The starting design is an antibody Fv, a heavy chain (HC) paired with a light chain (LC), set against a helix-turn-helix transcriptional regulator from Limosilactobacillus.

Target sequence: MVENTIASQIKKYRNSRGWTQSQLADKLSVSKQTISNWETGIKVPRMGSLQKLANLFNVKIGEITNASIKNEVKETKTADLADEDTIFTYEGRQIPPEDLEYMKRLLRGGK

Starting design: VH: EVQLVESGGVLVKPGGSLKLSCAASGFTFSDHFMSWVRQTPEKRLEWVATINDDGSETYYTDDVKGRFTVSRDNARNNLFLQMSHLRSEDTGIYYCSRLDGTRGFGFWGRGTTLTVSS VL: DIQMTQSPTSLSVSVGETVTITCRISENVNNDLAWYQQKEGKSPQLLVYAANKLADGVPSRFSGSGSGTQYSLKINSLQSEDFGNYYCQHYFRMPYTFGGGTKVEIK

Predicted complex (target, then binder):
Amino acid sequence: MVENTIASQIKKYRNSRGWTQSQLADKLSVSKQTISNWETGIKVPRMGSLQKLANLFNVKIGEITNASIKNEVKETKTADLADEDTIFTYEGRQIPPEDLEYMKRLLRGGK
Amino acid sequence: EVQLVESGGVLVKPGGSLKLSCAASGFTFSDHFMSWVRQTPEKRLEWVATINDDGSETYYTDDVKGRFTVSRDNARNNLFLQMSHLRSEDTGIYYCSRLDGTRGFGFWGRGTTLTVSS
Amino acid sequence: DIQMTQSPTSLSVSVGETVTITCRISENVNNDLAWYQQKEGKSPQLLVYAANKLADGVPSRFSGSGSGTQYSLKINSLQSEDFGNYYCQHYFRMPYTFGGGTKVEIK
Repeated sequence: MVENTIASQIKKYRNSRGWTQSQLADKLSVSKQTISNWETGIKVPRMGSLQKLANLFNVKIGEITNASIKNEVKETKTADLADEDTIFTYEGRQIPPEDLEYMKRLLRGGK
Repeated sequence: EVQLVESGGVLVKPGGSLKLSCAASGFTFSDHFMSWVRQTPEKRLEWVATINDDGSETYYTDDVKGRFTVSRDNARNNLFLQMSHLRSEDTGIYYCSRLDGTRGFGFWGRGTTLTVSS
Repeated sequence: DIQMTQSPTSLSVSVGETVTITCRISENVNNDLAWYQQKEGKSPQLLVYAANKLADGVPSRFSGSGSGTQYSLKINSLQSEDFGNYYCQHYFRMPYTFGGGTKVEIK
């Protein structure tokens, strides 16, 4: 039932560390409003910020960026985003090629 | 001055229920995570539960999941721990503590003693 | 869960001696490591946070050190008011865990 978005994953990991939004903001040298915008989905963090978050939370960047994977944890399946033989879906719809390319750029740290 | 005062600890039979309270003062309660930490008769410290600042997220040690519920009333500066299906191993001193994820447990209450015994 | 192994379990020392308590941790906790002092009949009190930072009002004879998976608390020139129980604790992620404690007694 809970949707796993980038916003929800940031909020989840921040709270699991016992950090307020102000404290996370201080650790990243950004404003509290920046954290709030990320956690409400108003803005998406840049790749540099996502990598800093992953390092700070001690998780892989894919755990922050990987929406909907929580529903399949019990029998783990893996698929490589670079695998052109695999069709990726989100909420029952095929992910558009442009969105897949954006996801790949996020995981590669930029370009 | 930060003050945390726990209450409600008593003798309870196994299987019983009990609600602990913690009254907070001297700080903006709604800006802080709050936790319950217990100390066993053997003097071991065990984290029990944490609730985030607005109460939207709660966390529990495995031993108490499904039996304990942490909650807060930010309007009245109170933290609560509702306990059910109590076991003898729940016996101990229960501390209310203000959690700071950058400093740990910086402030502790005086504790309230729960004894679970036949 | 992150496991915390604290040693020694007890110490018997004289006033003026230097004491070192060690905490070994099953994984890197990124210096999110605190030390607490508990005197008899009292609540725990924070001594050290972030591995090496003294809490407000804590005497400078206390110091924390270490990184990664091993941390230490040092009490230089132990005073009579320093006996009691000492605990390490990580706050890196939930569930939080404490070391088993070290009882420091005056010989």

Numbering is sequential along each chain, and residues without an HC or LC label belong to the target. All structures and outcomes here are computed, not measured.

The Fv straddles the end of a target helix and the following loop. HC Phe33 lies across Asn15, Gly18, Trp19 and Thr20, while HC Asn52, HC Glu57 and HC Tyr59 gather around Asn15. HC Gly101 hydrogen-bonds to the loop, and HC Asp100 to Gln23 in the next helix. LC Asp32 and LC Phe92 meet Arg17, and LC Met94 makes a backbone hydrogen bond with Ser16. This design is the first incumbent, which a candidate replaces only by improving on it.

## Candidate 1: HC 100

HC aspartate 100, hydrogen-bonded to Gln23, changes to leucine. Taken alone, this change is predicted to make binding far weaker than the incumbent's. Leucine only grazes Gln23. Although similar in size to aspartate, it cannot accept a hydrogen bond from the glutamine amide, which probably explains the loss.

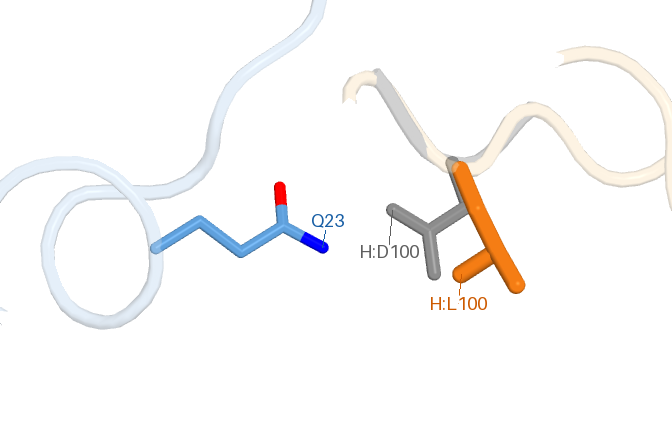
HC aspartate 100 to leucine near Gln23, with the old side chain gray, the new one orange and target residues blue. Each close-up shows one of several predicted models, with close polar atoms joined by dashes; some don't hold up in repeat predictions, and the text doesn't count them.

## Candidate 2: HC 56 and 101

HC serine 56, which brushes Lys11, changes to lysine, and HC glycine 101, whose backbone bonds to Gly18 and Trp19, to methionine. With these changes, the modelled hold on the target loosens greatly. No reliable pose emerges. Repulsion from Lys11 and crowding against the loop are both plausible, but this pair cannot separate them.

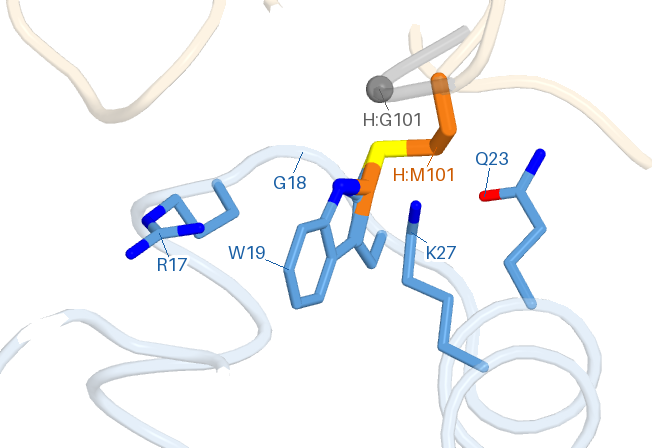
HC glycine 101 to methionine, with target Arg17, Gly18, Trp19, Gln23 and Lys27.

## Candidate 3: HC 59 and 100

HC tyrosine 59, resting on Asn15 and Ser16, changes to asparagine, and HC aspartate 100, the partner of Gln23, to serine. According to the structural model, the pair decreases binding. Both shorter side chains make only glancing contact. HC Glu57 now leans on Lys11 and LC Met94 gains a hydrogen bond to Ser16, apparently too little to replace the ring and the Gln23 bond.

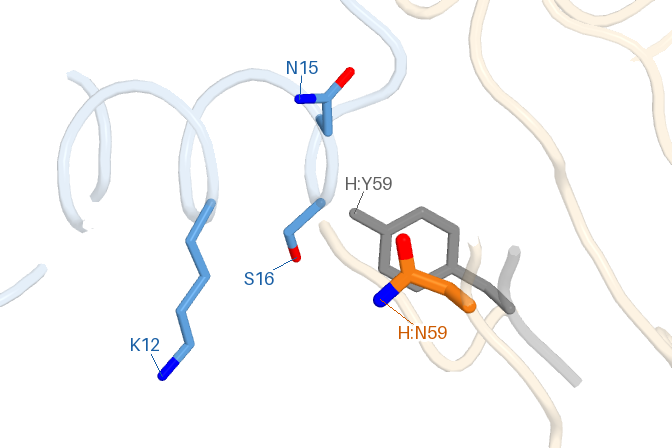
HC tyrosine 59 to asparagine, with target Lys12, Asn15 and Ser16.

## Candidate 4: HC 59 and LC 91

HC tyrosine 59 changes to valine, and LC tyrosine 91 to glutamine. The first covers Asn15 and Ser16, while the second skims Arg17. Predicted affinity falls. Valine makes no lasting contact, and glutamine still only skims Arg17. HC Asp100 and HC Gly101 also lose their hydrogen bonds, suggesting that one or both changes unsettle the third HC binding loop.

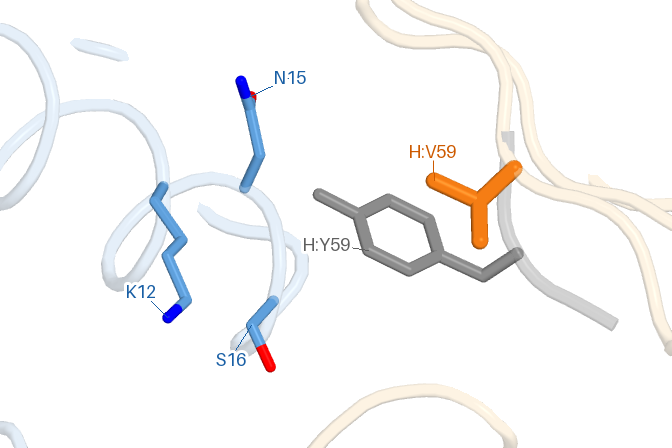
HC tyrosine 59 to valine, with target Lys12, Asn15 and Ser16.

## Candidate 5: HC 56 and LC 96

HC serine 56, at the edge of Lys11, changes to aspartate, and LC tyrosine 96, lightly touching Ser16, Arg17 and Gly18, to leucine. Of candidate and incumbent, the better predicted binder is the candidate, and both changes carry forward. HC Asp56 forms a salt bridge with Lys11, LC Leu96 has no consistent target contact, and HC Tyr59 gains a hydrogen bond to the Ser16 backbone. The charge pair is an appealing explanation, though neither change is tested alone.

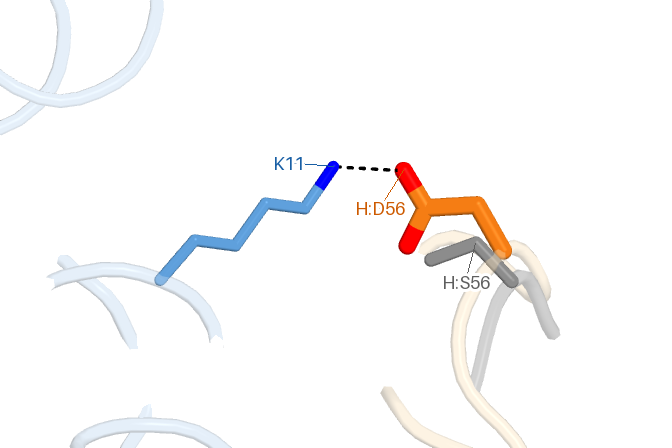
HC serine 56 to aspartate, with target Lys11.

## Candidate 6: HC 33 and 59

HC phenylalanine 33, spanning Asn15 and Gly18 through Thr20, changes to leucine. HC tyrosine 59, packed on Asn15 and Ser16, changes to phenylalanine. The candidate is expected to bind far less tightly than the incumbent. HC Leu33 reaches only Gly18, HC Phe59 keeps its packing but lacks the hydroxyl that bonded to Ser16, and HC Asn52 loses its hydrogen bond to Asn15. A new salt bridge from HC Asp54 to Lys11 seems unable to offset so much lost contact.

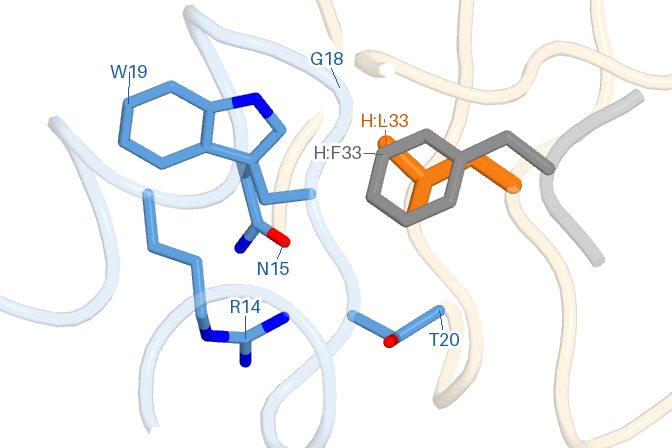
HC phenylalanine 33 to leucine, with target Arg14, Asn15, Gly18, Trp19 and Thr20.

## Candidate 7: HC 53 and LC 32

HC aspartate 53, in faint contact with Thr20, changes to glycine, and LC aspartate 32, salt-bridged to Arg17, to glutamate. With this pair, the computed hold loosens sharply. The salt bridge survives, but HC Gly53 makes no regular contact and HC Phe33 slips off Thr20. These small differences do not readily explain so large a loss.

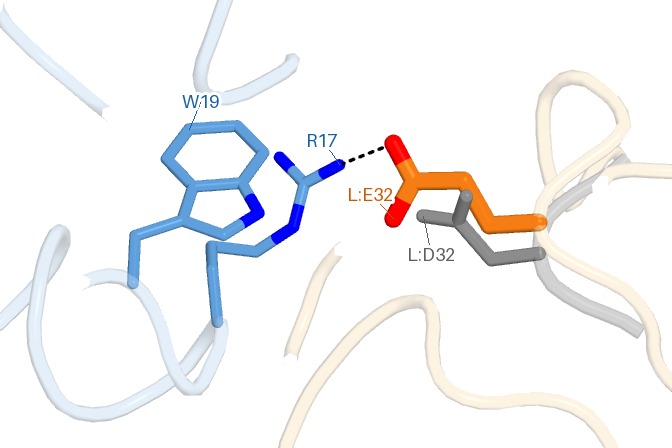
LC aspartate 32 to glutamate, with target Arg17 and Trp19.

## Candidate 8: LC 92

LC phenylalanine 92 changes to aspartate. The old residue packs against Arg17 and Asn58 and bonds to Arg17 through its backbone. In the model, binding is essentially unaffected, and the incumbent stays. Aspartate trades those contacts for a salt bridge with Arg17, apparently an even exchange.

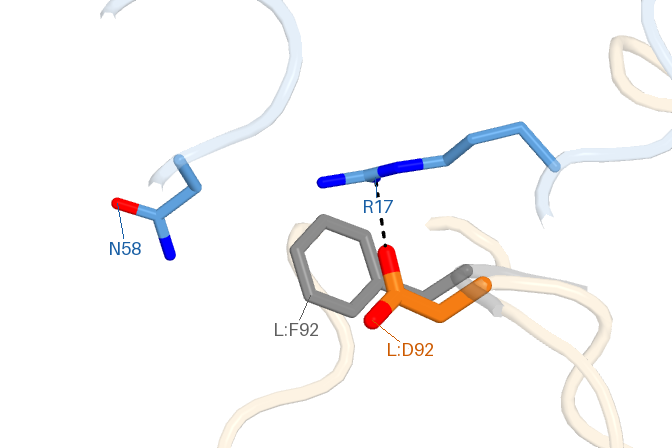
LC phenylalanine 92 to aspartate, with target Arg17 and Asn58.

## Candidate 9: LC 92 again

LC phenylalanine 92, lying against Arg17 and Asn58, now changes to tyrosine. Predicted affinity rises, and this candidate becomes the incumbent. Tyrosine keeps the packing and backbone bond to Arg17 and adds a hydrogen bond to Asn58. The gain likely comes from the hydroxyl, which offers the asparagine a polar partner without sacrificing the ring.

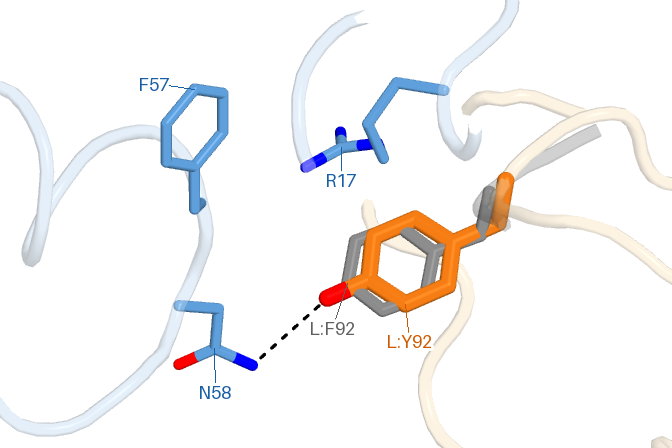
LC phenylalanine 92 to tyrosine, with target Arg17, Phe57 and Asn58.

## Candidate 10: HC 56 and 57

HC aspartate 56, paired with Lys11, changes to tyrosine, and HC glutamate 57, packed on Asn15, to leucine. Of the two designs, the incumbent is by far the better predicted binder. Leucine still packs on Asn15, but tyrosine finds no stable partner. Losing the salt bridge may contribute, as may removing two negative charges near a lysine at once.

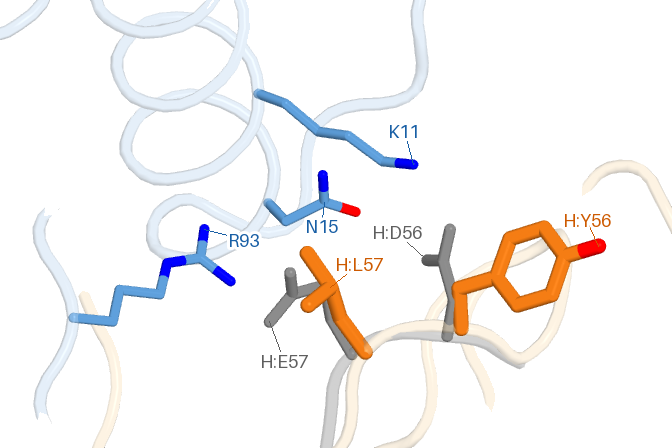
HC aspartate 56 to tyrosine and HC glutamate 57 to leucine, with target Lys11, Asn15 and Arg93.

## Candidate 11: LC 32

LC aspartate 32, which forms a salt bridge with Arg17, changes to asparagine. Taken alone, this change is predicted to leave binding about as tight as before, so it is not kept. The neutral amide makes no sustained contact, but LC Tyr92 gains another hydrogen bond to Arg17, which may compensate.

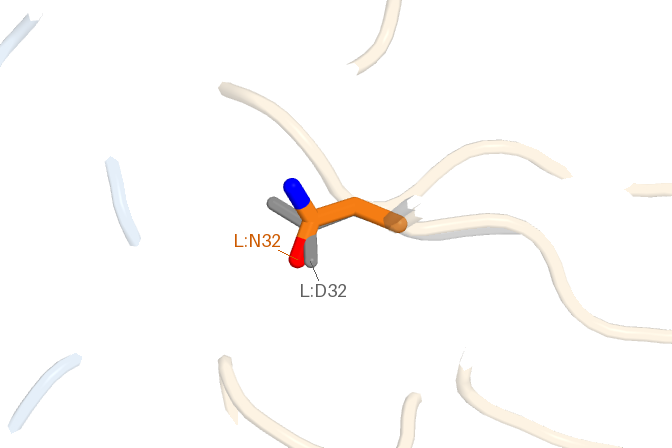
LC aspartate 32 to asparagine, with the old binder laid onto the new pose and no target residue near enough to draw.

## Candidate 12: HC 101

HC glycine 101, bonded backbone to backbone with Gly18, changes to methionine, this time by itself. The modelled hold loosens drastically. As in candidate 2, the complex cannot be placed with confidence, so methionine is enough to cause the disruption. Glycine probably allows a close approach or a backbone shape that a long side chain prevents.

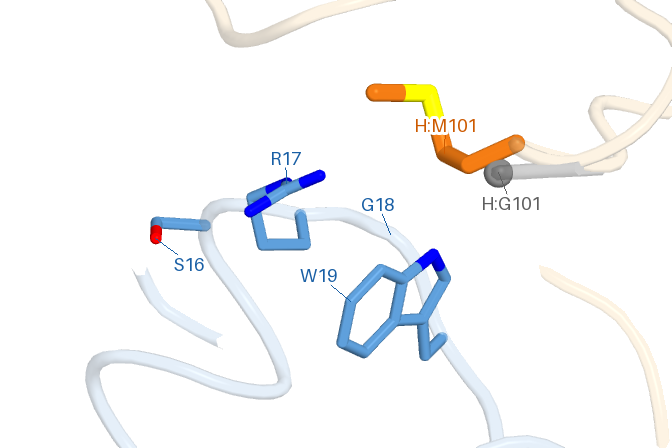
HC glycine 101 to methionine, with target Ser16, Arg17, Gly18 and Trp19.

## Candidate 13: HC 33 and LC 92

HC phenylalanine 33, covering Asn15 and the loop, changes to threonine, and LC tyrosine 92, which engages Arg17 and Asn58, to aspartate. According to the model, binding decreases severely. There is no trustworthy pose from which to read contacts. Since aspartate at LC 92 is tolerated in candidate 8, suspicion falls mainly on the missing HC ring, though the pair does not prove it.

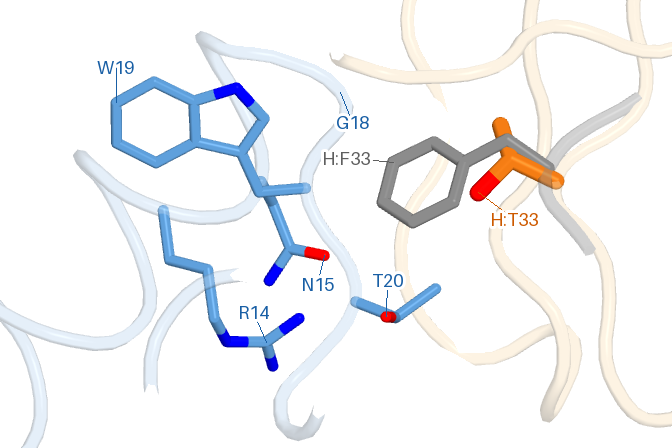
HC phenylalanine 33 to threonine, with the candidate laid onto the earlier design's pose beside target Arg14, Asn15, Gly18, Trp19 and Thr20.

## Candidate 14: HC 100 and LC 92

HC aspartate 100 changes to leucine, and LC tyrosine 92 returns to phenylalanine. The old residues hydrogen-bond to Gln23 and Asn58, respectively. Computed affinity falls steeply. Both bonds disappear, although the ring keeps its contacts with Arg17. This agrees with candidates 1 and 9, which each favor the polar residue.

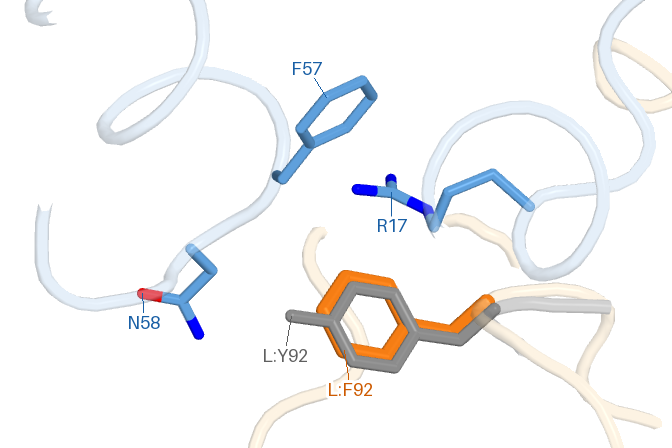
LC tyrosine 92 to phenylalanine, with target Arg17, Phe57 and Asn58.

## Candidate 15: HC 56 and LC 91

HC aspartate 56, the partner of Lys11, returns to serine, and LC tyrosine 91, just touching Arg17, changes to asparagine. The better predicted binder is the incumbent. Serine merely brushes Lys11, asparagine stays marginal at Arg17, and the bonds from HC Asp100 to Gln23 and HC Gly101 to Gly18 vanish. Candidate 4 loses these too, hinting that LC Tyr91 supports that HC loop.

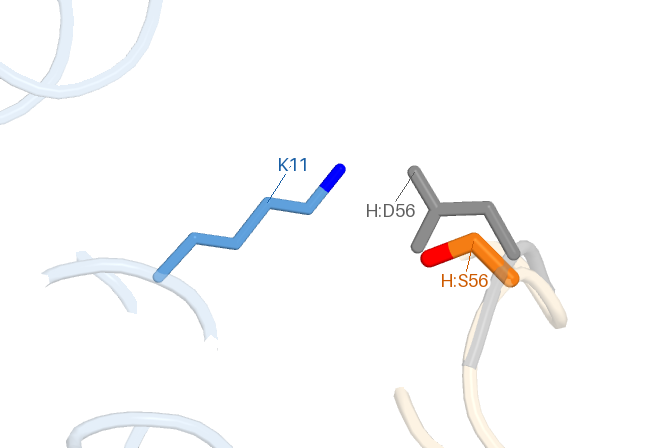
HC aspartate 56 to serine, with target Lys11.

## Candidate 16: HC 57

HC glutamate 57, packed against Asn15, changes to phenylalanine. Taken alone, this change is predicted to give tighter binding, and it is kept. The ring lies along Lys11, Lys12 and Asn15. Lysines have long hydrocarbon stems, and a broad aromatic face probably covers them well while HC Asp56 still supplies a countercharge.

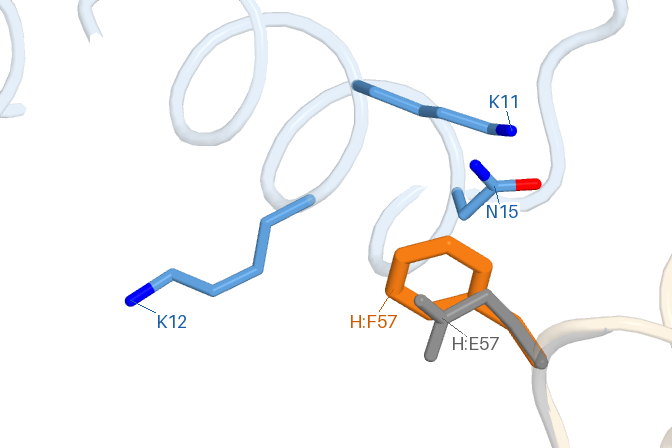
HC glutamate 57 to phenylalanine, with the old binder laid onto the new pose beside target Lys11, Lys12 and Asn15.

## What the target favors

Candidate 16 is the best design overall, with a confidently modelled interface and far better predicted binding than the start. It carries HC serine 56 to aspartate, HC glutamate 57 to phenylalanine, LC phenylalanine 92 to tyrosine and LC tyrosine 96 to leucine.

Final design: VH: EVQLVESGGVLVKPGGSLKLSCAASGFTFSDHFMSWVRQTPEKRLEWVATINDDGDFTYYTDDVKGRFTVSRDNARNNLFLQMSHLRSEDTGIYYCSRLDGTRGFGFWGRGTTLTVSS VL: DIQMTQSPTSLSVSVGETVTITCRISENVNNDLAWYQQKEGKSPQLLVYAANKLADGVPSRFSGSGSGTQYSLKINSLQSEDFGNYYCQHYYRMPLTFGGGTKVEIK

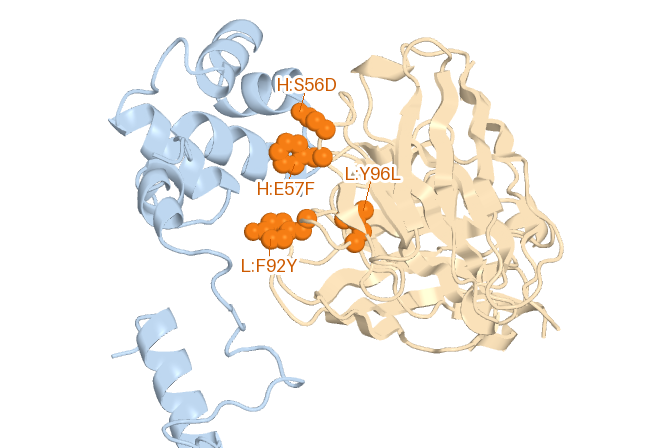
The final complex, with the target pale blue, the binder pale orange and side chains that differ from the start as orange spheres.

The predictions favor aromatic cover over the helix end and loop, with polar partners around it. Single changes support phenylalanine at HC 57 against the lysines, tyrosine at LC 92 for Arg17 and Asn58, aspartate at HC 100 for Gln23, and glycine at HC 101 against the loop. Paired changes suggest, less firmly, phenylalanine at HC 33, aspartate at HC 56 opposite Lys11, and tyrosines at HC 59 and LC 91. HC Asn52 and the LC Met94 backbone complete the grip on Asn15 and Ser16, but neither position is varied.

Charge opposite Arg17 appears negotiable, since adding it at LC 92 or removing it at LC 32 makes little predicted difference. The models argue against bulk at HC 101, a hydrophobic replacement at HC 100, and smaller side chains in place of the rings at HC 33, HC 59 and LC 91.